# Reading an Interface: Questions and Predictions for a Minibinder Against a Transcriptional Regulator

What does the starting design look like, and how does it sit? The target is a transcriptional regulator, possibly one domain of it. The binder is an 82-residue minibinder.

Target sequence: MPIIIRLDALLAERKMTARELAQRIDITEANLSILKNGHAKAVRFSTLEAICRELKCQPGDLLGYEQER

Starting binder sequence: SSSDDDDDELFGDALQNEEFQRILAELVDAFREVRRRNAGRSKAAMKRELRRVIARFRERAKDNPQGLQLVRFFDATVDYES

Predicted starting complex, target first:
Amino acid sequence: MPIIIRLDALLAERKMTARELAQRIDITEANLSILKNGHAKAVRFSTLEAICRELKCQPGDLLGYEQER
Amino acid sequence: SSSDDDDDELFGDALQNEEFQRILAELVDAFREVRRRNAGRSKAAMKRELRRVIARFRERAKDNPQGLQLVRFFDATVDYES
Repeated sequence: MPIIIRLDALLAERKMTARELAQRIDITEANLSILKNGHAKAVRFSTLEAICRELKCQPGDLLGYEQER
Repeated sequence: SSSDDDDDELFGDALQNEEFQRILAELVDAFREVRRRNAGRSKAAMKRELRRVIARFRERAKDNPQGLQLVRFFDATVDYES
């Protein structure tokens, strides 16, 4: 089941740049870029929680479940 | 201090577990459904329903350490919505 990470939409809604988010949660922009491309394999639970904290969102706002047909 | 890797597991590694994937999909759907039903109404009632969802999935995941970490992740974010 494919899980996607919707960072771009949340950043736009909060008017925050990827660089600013990376600074707030103390990770590199390269690591954050991996998340922008939907690659959840390299992300820790604590990083996802920190993203939700800084963007004031819940996991369902950050994570998407793409239906297969 | 350096042996606590169980508490900060990679989310992607947990996705290899089939039950974890099912719990994740169902938690996402349940949170979205509760939030949709309660949009623009009592936030206290919505949060109470979200915590009941959390309790149900915590019981379901009691024998799955990755599932419990997922439930704790969702639980931690209940109060982040503003």

The binder lays a loop and four helices against the target. At one end, the binder's D8 meets the target's R44 and S46, while F11 in helix 1 sits among the target's A40, V43, F45, L48 and L63. In helix 2, R35 forms a salt bridge with the target's D61. In helix 4, F73 rests against the target's F45, L48, E49, C52 and P59. The binder's tail runs past the target's Q58 and R53.

Structures and outcomes alike are computed: each answer is a predicted change in binding, and nothing here has been measured. Each variant is compared with the running best, which at first is the starting design.

## 1. E9->V, F20->K, L24->W and Q69->W

What if four contact positions change together? In the loop, E9 pairs backbone to backbone with the target's F45. F20 and L24, both in helix 2, touch the target's F45 and I3 respectively. Q69, in helix 4, also lies on F45.

Prediction: the variant is predicted to weaken binding by a large margin, so the running best stays. V9 and W69 both touch F45, and W24 reaches P59, L63 and Y65, but K20 touches nothing steadily. A likely reason is that a charged lysine is a poor substitute for a phenylalanine beside the target's aromatic F45.

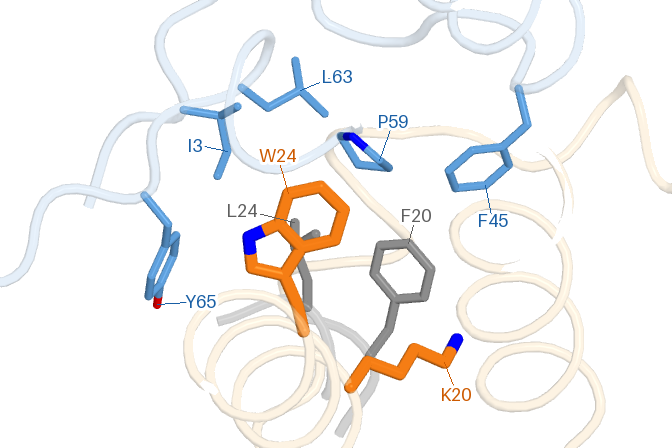
Close-up of L24->W and F20->K, with the old side chains gray, the new ones orange and the target's I3, F45, P59, L63 and Y65 blue. Only one of the repeated predictions is pictured each time, with dashes for its possible hydrogen bonds; the text goes by what most predictions agree on, which may be fewer bonds.

## 2. S2->N, D8->P, V28->L and F74->W

What if the loop loses an acid and two greasy side chains grow? S2 touches nothing steadily. D8 contacts R44 through backbone and side chain and hydrogen-bonds to S46. V28, in helix 2, only grazes the target's G60, and F74, in helix 4, rests on P59.

Prediction: the variant is predicted to improve binding, and all four replacements join the running best. P8 now pairs by backbone with F45, while the binder's neighboring D7 takes up contact with R44 and S46. L28 reaches L63 and Y65, W74 stays on P59, and N2 remains free. The larger greasy L28 plausibly helps, though nothing isolates it.

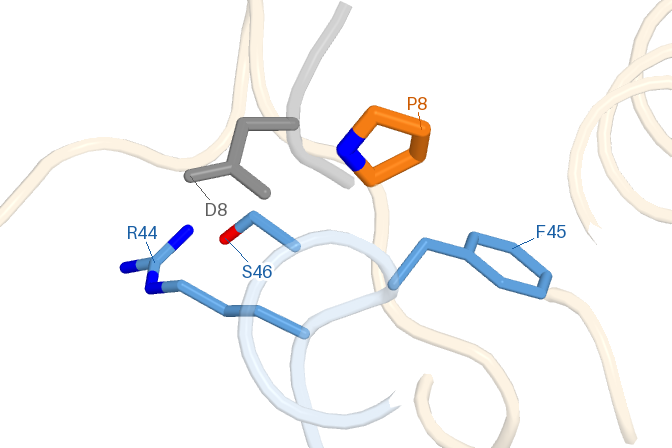
Close-up of D8->P with the target's R44, F45 and S46.

## 3. L10->H, F11->Y, F31->H and F73->I

What if three aromatic residues and a leucine are exchanged? In the running best, L10 pairs by backbone with V43 and touches V43, F45, L48 and L63. F11 sits on I3, I5 and V43. F31 has only slight contact with Q58, and F73 covers F45, L48, E49, C52 and P59.

Prediction: the modelled interaction gets weaker, and the running best is unchanged. H10 moves to R44, Y11 takes over much of L10's old surface, and H31 hydrogen-bonds to Q58. I73 keeps only F45 and E49. The smaller, non-aromatic isoleucine probably covers too little of this patch.

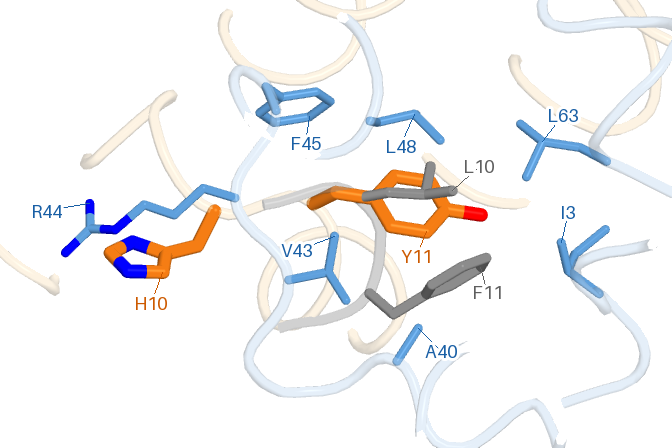
Close-up of F11->Y and L10->H, the old binder laid onto the new pose, with the target's I3, A40, V43, R44, F45, L48 and L63.

## 4. F11->W, F31->Q, L50->Y and A76->S

What if helix 1 carries a bigger aromatic while three other helix positions change? F11 touches the target's I3, I5 and V43. F31 and L50 each lie at the edge of Q58, and A76 sits on E49.

Prediction: this variant is predicted to impair binding, so none of it is kept. W11 spreads over I3, K41, A42, V43 and L63, Q31 hydrogen-bonds to the backbone of G60, and Y50 settles on Q58. S76 has little hold on E49, and the binder's S82 loses its backbone pairing with K56. With so many contacts gained, the contacts don't clearly explain the result.

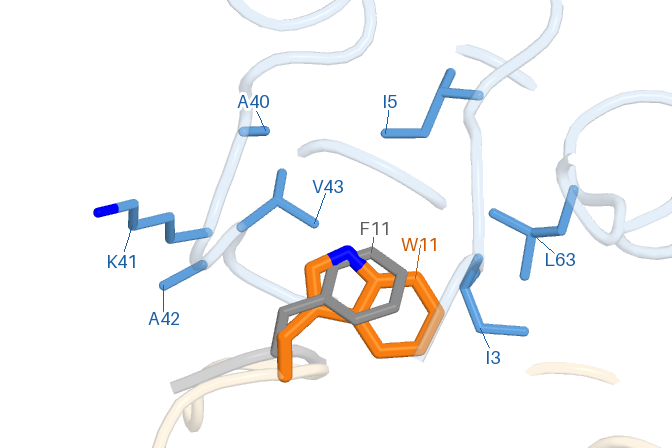
Close-up of F11->W with the target's I3, I5, A40, K41, A42, V43 and L63.

## 5. R35->G, F73->L, A76->I and S82->R

What if an arginine in helix 2 loses its side chain, alongside three changes nearer the binder's end? R35 hydrogen-bonds to Q58 and forms a salt bridge with D61. F73 covers its five-residue patch, A76 touches E49, and S82 pairs by backbone with K56.

Prediction: binding is predicted to weaken greatly, and the running best holds. G35 touches nothing steadily. L73 keeps F45, L48, E49 and P59 but not C52, I76 stays on E49, and R82 makes only slight contact with R14 and K56. Losing the attraction between R35's positive charge and D61's negative one is a likely contributor.

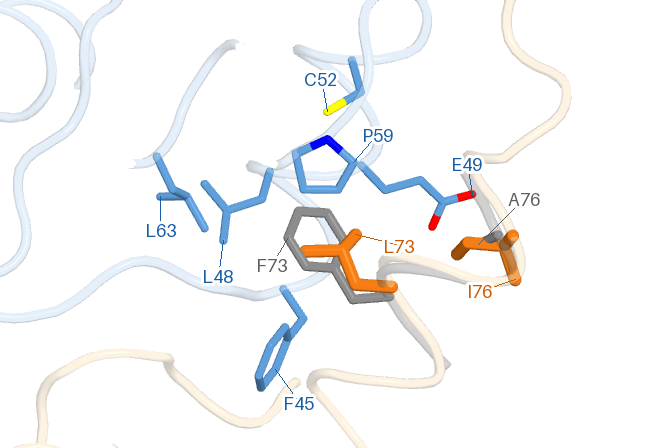
Close-up of F73->L and A76->I with the target's F45, L48, E49, C52, P59 and L63.

## 6. D6->R, L10->D, L24->F and K62->R

What if the loop's charges are redistributed and helix 2 gains an aromatic? D6 and K62 have no steady contact with the target. L10 pairs by backbone with V43 and touches V43, F45, L48 and L63, while L24 rests on I3.

Prediction: the modelled interaction gets stronger, and all four replacements carry forward. F24 holds I3 and adds L63 and Y65. D10 lies only lightly against V43, R44 and F45, but F11 picks up F45, L48 and a backbone pairing with V43. R6 and R62 stay free. The broader aromatic F24 may explain part of the gain. W24 also reached L63 and Y65 in a weaker variant, so size alone is no guarantee.

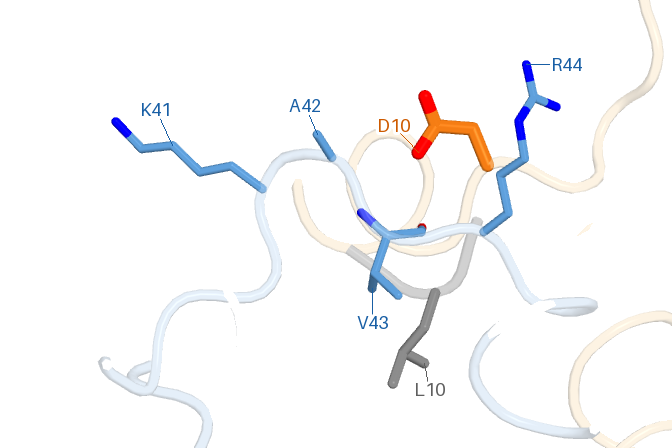
Close-up of L10->D, the old binder laid onto the new pose, with the target's K41, A42, V43 and R44.

## 7. E9->L, F24->R, L28->P and Y80->F

What if helix 2 takes both an arginine and a proline? E9 sits lightly near V43 and R44. F24 touches I3, L63 and Y65, and L28 lies on G64 and Y65. In the tail, Y80 contacts C52, R53, K56 and C57.

Prediction: the variant is predicted to weaken binding by a wide margin, and the running best remains. The model finds no dependable placement for this binder, so there are no new contacts to interpret. One plausible cause is P28, since proline tends to disrupt a helix.

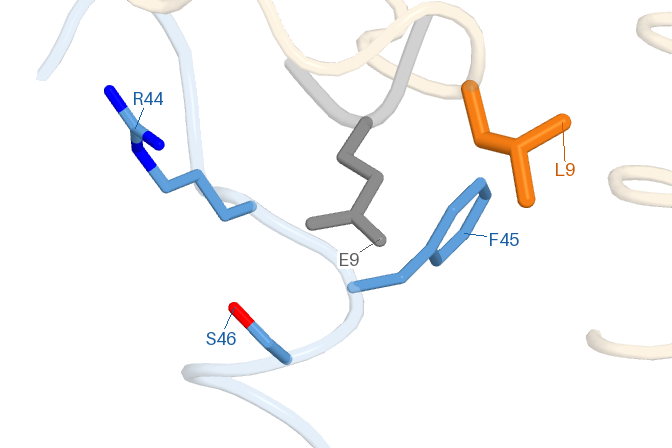
Close-up of E9->L with the target's R44, F45 and S46.

## 8. E9->Q, L15->K, F73->E and E81->N

What if charge enters two greasy helix positions? E9 has slight contact with V43 and R44, and L15, in helix 1, touches I3 and A40. F73 covers F45, L48, E49, C52 and P59, and E81 rests on Q58.

Prediction: binding is predicted to be much impaired, so the running best is kept. Again no trustworthy pose emerges, and contacts can't be compared. A charged E73 is probably a poor match for a patch that includes the greasy F45 and L48.

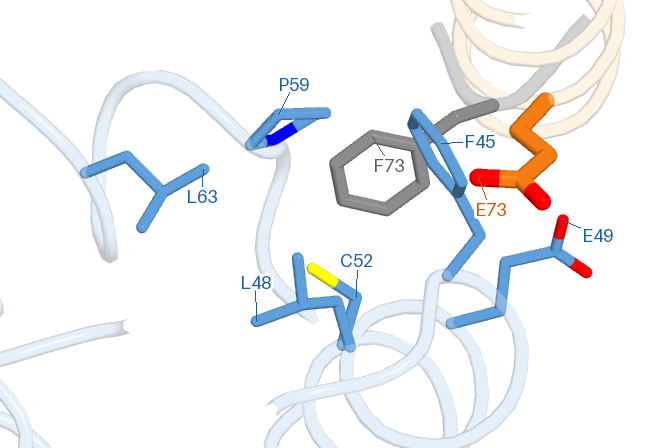
Close-up of F73->E, the variant laid onto the earlier design's pose, with the target's F45, L48, E49, C52, P59 and L63.

## 9. E9->F, Q21->R, A25->I and L50->R

What if the loop acid becomes aromatic and three helix side chains change? E9 has only light contact with V43 and R44. Q21 touches M1 and A25 touches Y65, both from helix 2. L50, in helix 3, grazes Q58.

Prediction: this variant is predicted to strengthen binding, and its four replacements enter the running best. F9 pairs by backbone with V43 and lies on F45. R21 moves to Y65, I25 stays there, and R50 rests on Q58. The binder's unchanged D5 also gains backbone pairings with F45 and S46. Contact between the aromatic F9 and F45 is a reasonable partial explanation.

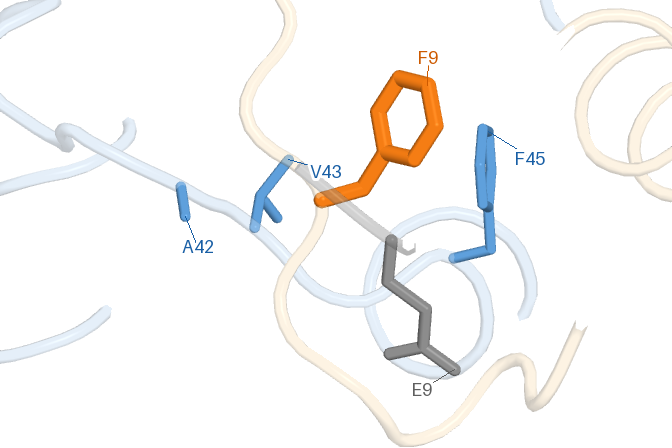
Close-up of E9->F, the old binder laid onto the new pose, with the target's A42, V43 and F45.

## 10. D5->G, R21->Q, F73->M and Y80->R

What if the newly engaged D5 is reduced to glycine? D5 pairs by backbone with F45 and S46 and touches F45, though its negative charge lies near E49. R21 sits on Y65, and F73 covers its usual patch. Y80 touches C52 and R53, and its backbone hydrogen-bonds to Q58.

Prediction: the modelled interaction gets far weaker, leaving the running best in place. The whole pose shifts. G5 has no steady contact, Q21 returns to M1, M73 loses F45 and C52, and R80 keeps R53 and the backbone bond to Q58. The loss of all D5's contacts probably matters, but the other changes cloud the picture.

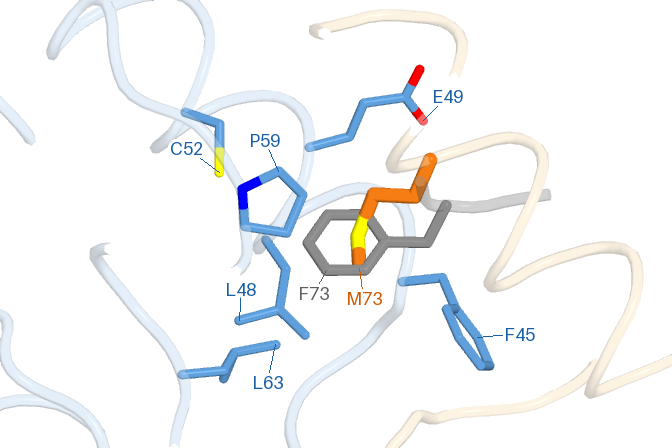
Close-up of F73->M with the target's F45, L48, E49, C52, P59 and L63.

## 11. R6->D, F9->N, D10->P and R21->E

What if the loop and helix 2 swap several charges? The backbone of R6 hydrogen-bonds to the target's R44. F9 pairs by backbone with V43 and touches F45, D10 is lightly placed near K41 and A42, and R21 lies on Y65.

Prediction: the variant is predicted to impair binding and isn't adopted. N9 touches V43 but not F45, D6 is free, P10 meets R44 and F45, and E21 turns to M1. D7 gains R44 and S46, while D5 loses its contacts with F45 and S46. The small, polar N9 is likely a weaker partner for this greasy spot than phenylalanine.

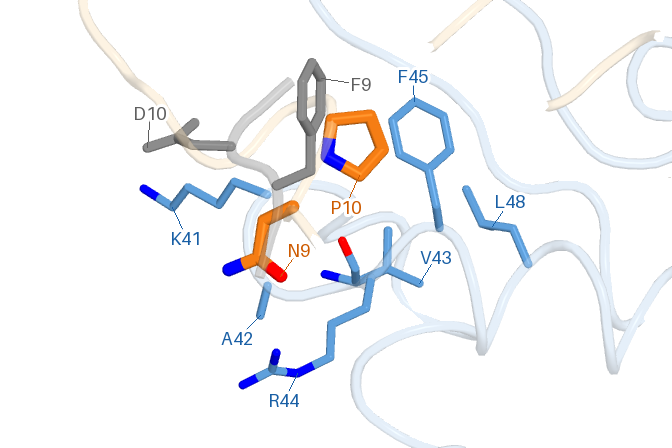
Close-up of F9->N and D10->P with the target's K41, A42, V43, R44, F45 and L48.

## 12. F31->N, F73->K, V78->A and E81->A

What if position 73 carries a positive charge instead? F31 has a slight touch on Q58, and F73 covers F45, L48, E49, C52 and P59. The backbone of V78 hydrogen-bonds to Q58, and E81 skims K56 and C57.

Prediction: a large weakening of binding is predicted, and the running best stands. K73 retains only F45. N31 hovers near Q58, G60 and D61, A78 loses the backbone bond, and A81 touches C57 and Q58. A charged lysine probably can't replace phenylalanine's greasy coverage, even with the acidic E49 nearby.

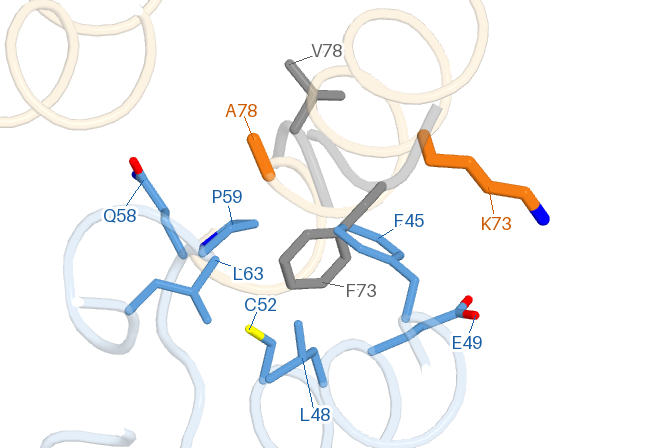
Close-up of F73->K and V78->A with the target's F45, L48, E49, C52, Q58, P59 and L63.

## 13. D7->W, F24->E, V78->F and Y80->L

What if F24 becomes acidic while loop residues at both ends change? D7 lies lightly by V43 and R44, and F24 touches I3, L63 and Y65. V78 and Y80 each hydrogen-bond to Q58 through their backbones, and Y80 also covers C52 and R53.

Prediction: the variant is predicted to weaken binding severely, so nothing changes in the running best. The model gives no reliable pose. As with R24 earlier, a charge at position 24 is likely unwelcome beside I3 and L63.

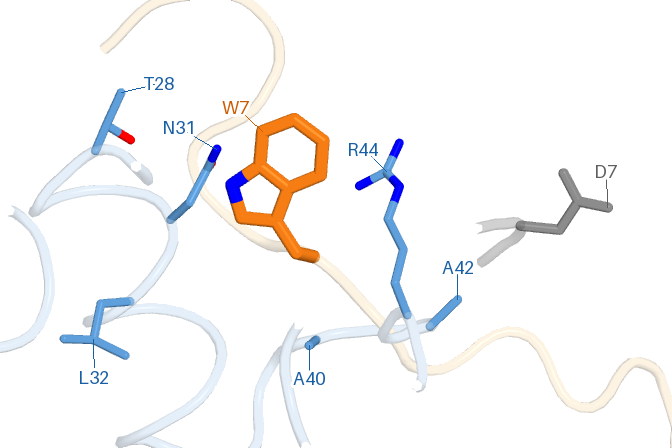
Close-up of D7->W, the variant laid onto the earlier design's pose, with the target's T28, N31, L32, A40, A42 and R44.

## 14. P8->N, L15->W, I25->H and A76->I

What if helix 1 gains a tryptophan near the target's first residues? P8 lies loosely by A42, V43 and R44. L15 touches P2 and Y65, I25 sits on Y65, and A76 rests on E49.

Prediction: binding is predicted to weaken, and the running best is retained. W15 adds I3, while N8, H25 and I76 keep their predecessors' contacts. The replaced positions therefore don't explain the result. The visible loss is elsewhere, in D5's contacts with F45 and S46.

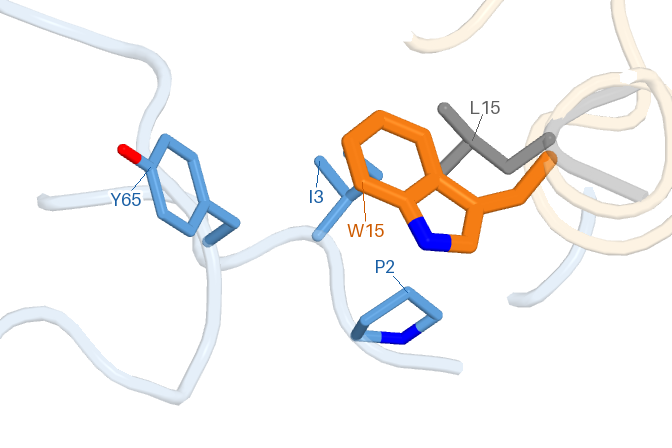
Close-up of L15->W with the target's P2, I3 and Y65.

## 15. P8->D, F9->D, Q69->E and W74->F

What if acids fill the loop and helix 4 changes too? P8 is loosely placed near A42, V43 and R44. F9 pairs with V43 and touches F45, Q69 also lies on F45, and W74 rests on P59.

Prediction: the modelled interaction gets weaker, and the running best survives. D9 touches A42 instead of F45, and D8 is only near R44. E69 and F74 keep their old partners, but D5 again loses F45 and S46. The small, charged D9 probably can't supply F9's greasy contact.

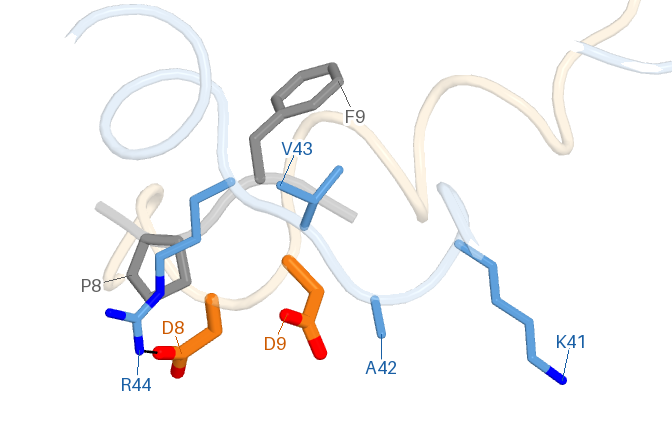
Close-up of F9->D and P8->D, the old binder laid onto the new pose, with the target's K41, A42, V43 and R44.

## 16. L28->K, R50->I, A76->S and D79->N

What if helix 2 gains a positive charge while helix 3 loses one? L28 touches G64, R50 lies on Q58, A76 sits on E49, and D79 is at the fringe of Q58.

Prediction: this variant is predicted to impair binding, and it is set aside. K28 touches G60 and comes close to the target's own R6. I50 and N79 have no steady contact, and S76 stays on E49. Y80 gains a hydrogen bond to E49, but V78 loses its backbone bond to Q58. Repulsion between K28 and the target's R6 is a plausible factor.

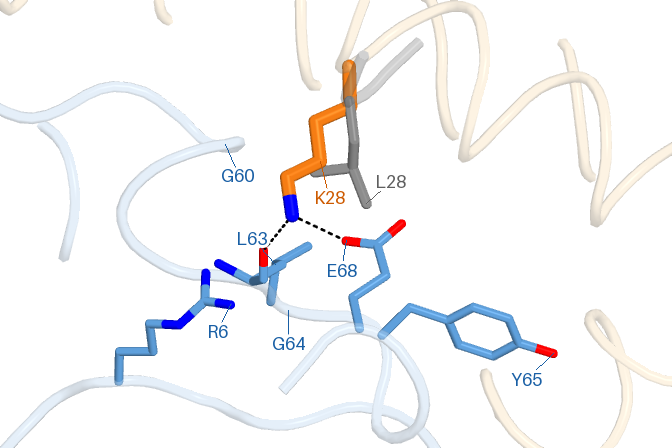
Close-up of L28->K with the target's R6, G60, L63, G64, Y65 and E68.

## What does this target want from a binder?

The overall best is the running best formed by the ninth variant. It is predicted to bind far more strongly than the starting design, and its modelled interface is confident.

Final binder sequence: SNSDDRDPFDFGDALQNEEFRRIFIELLDAFREVRRRNAGRSKAAMKRERRRVIARFRERARDNPQGLQLVRFWDATVDYES

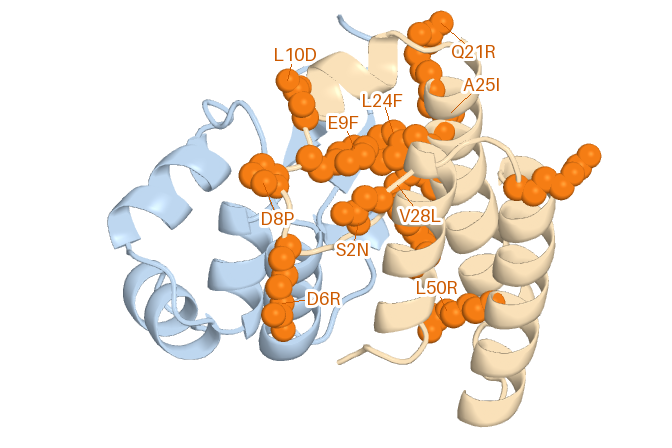
The whole final complex, with the target pale blue, the binder pale orange and the side chains that differ from the start shown as orange spheres.

The predictions favor a broad aromatic at binder position 73, facing the target's F45, L48, E49, C52 and P59. Isoleucine, leucine, methionine, glutamate and lysine there all appear in weaker variants. They also favor phenylalanine at 24, against I3, L63 and Y65, and at 9, against F45. Position 28 seems to suit a greasy leucine, and position 35 an arginine that can pair with the target's D61.

Backbone contacts matter too. D5 pairs with F45 and S46, and those contacts vanish in several weaker variants. The tail's V78 and Y80 hold Q58 through their backbones, and every replacement tried at either position falls in a weaker variant.

What should be avoided? The predictions advise against charge at 73 or 24, small polar residues at 9, proline at 28 within helix 2, and a positive charge at 28 near the target's R6. More contacts alone don't ensure a better prediction, as W11 and W15 show. Because every variant combines four replacements, these are leads about single positions, not proofs.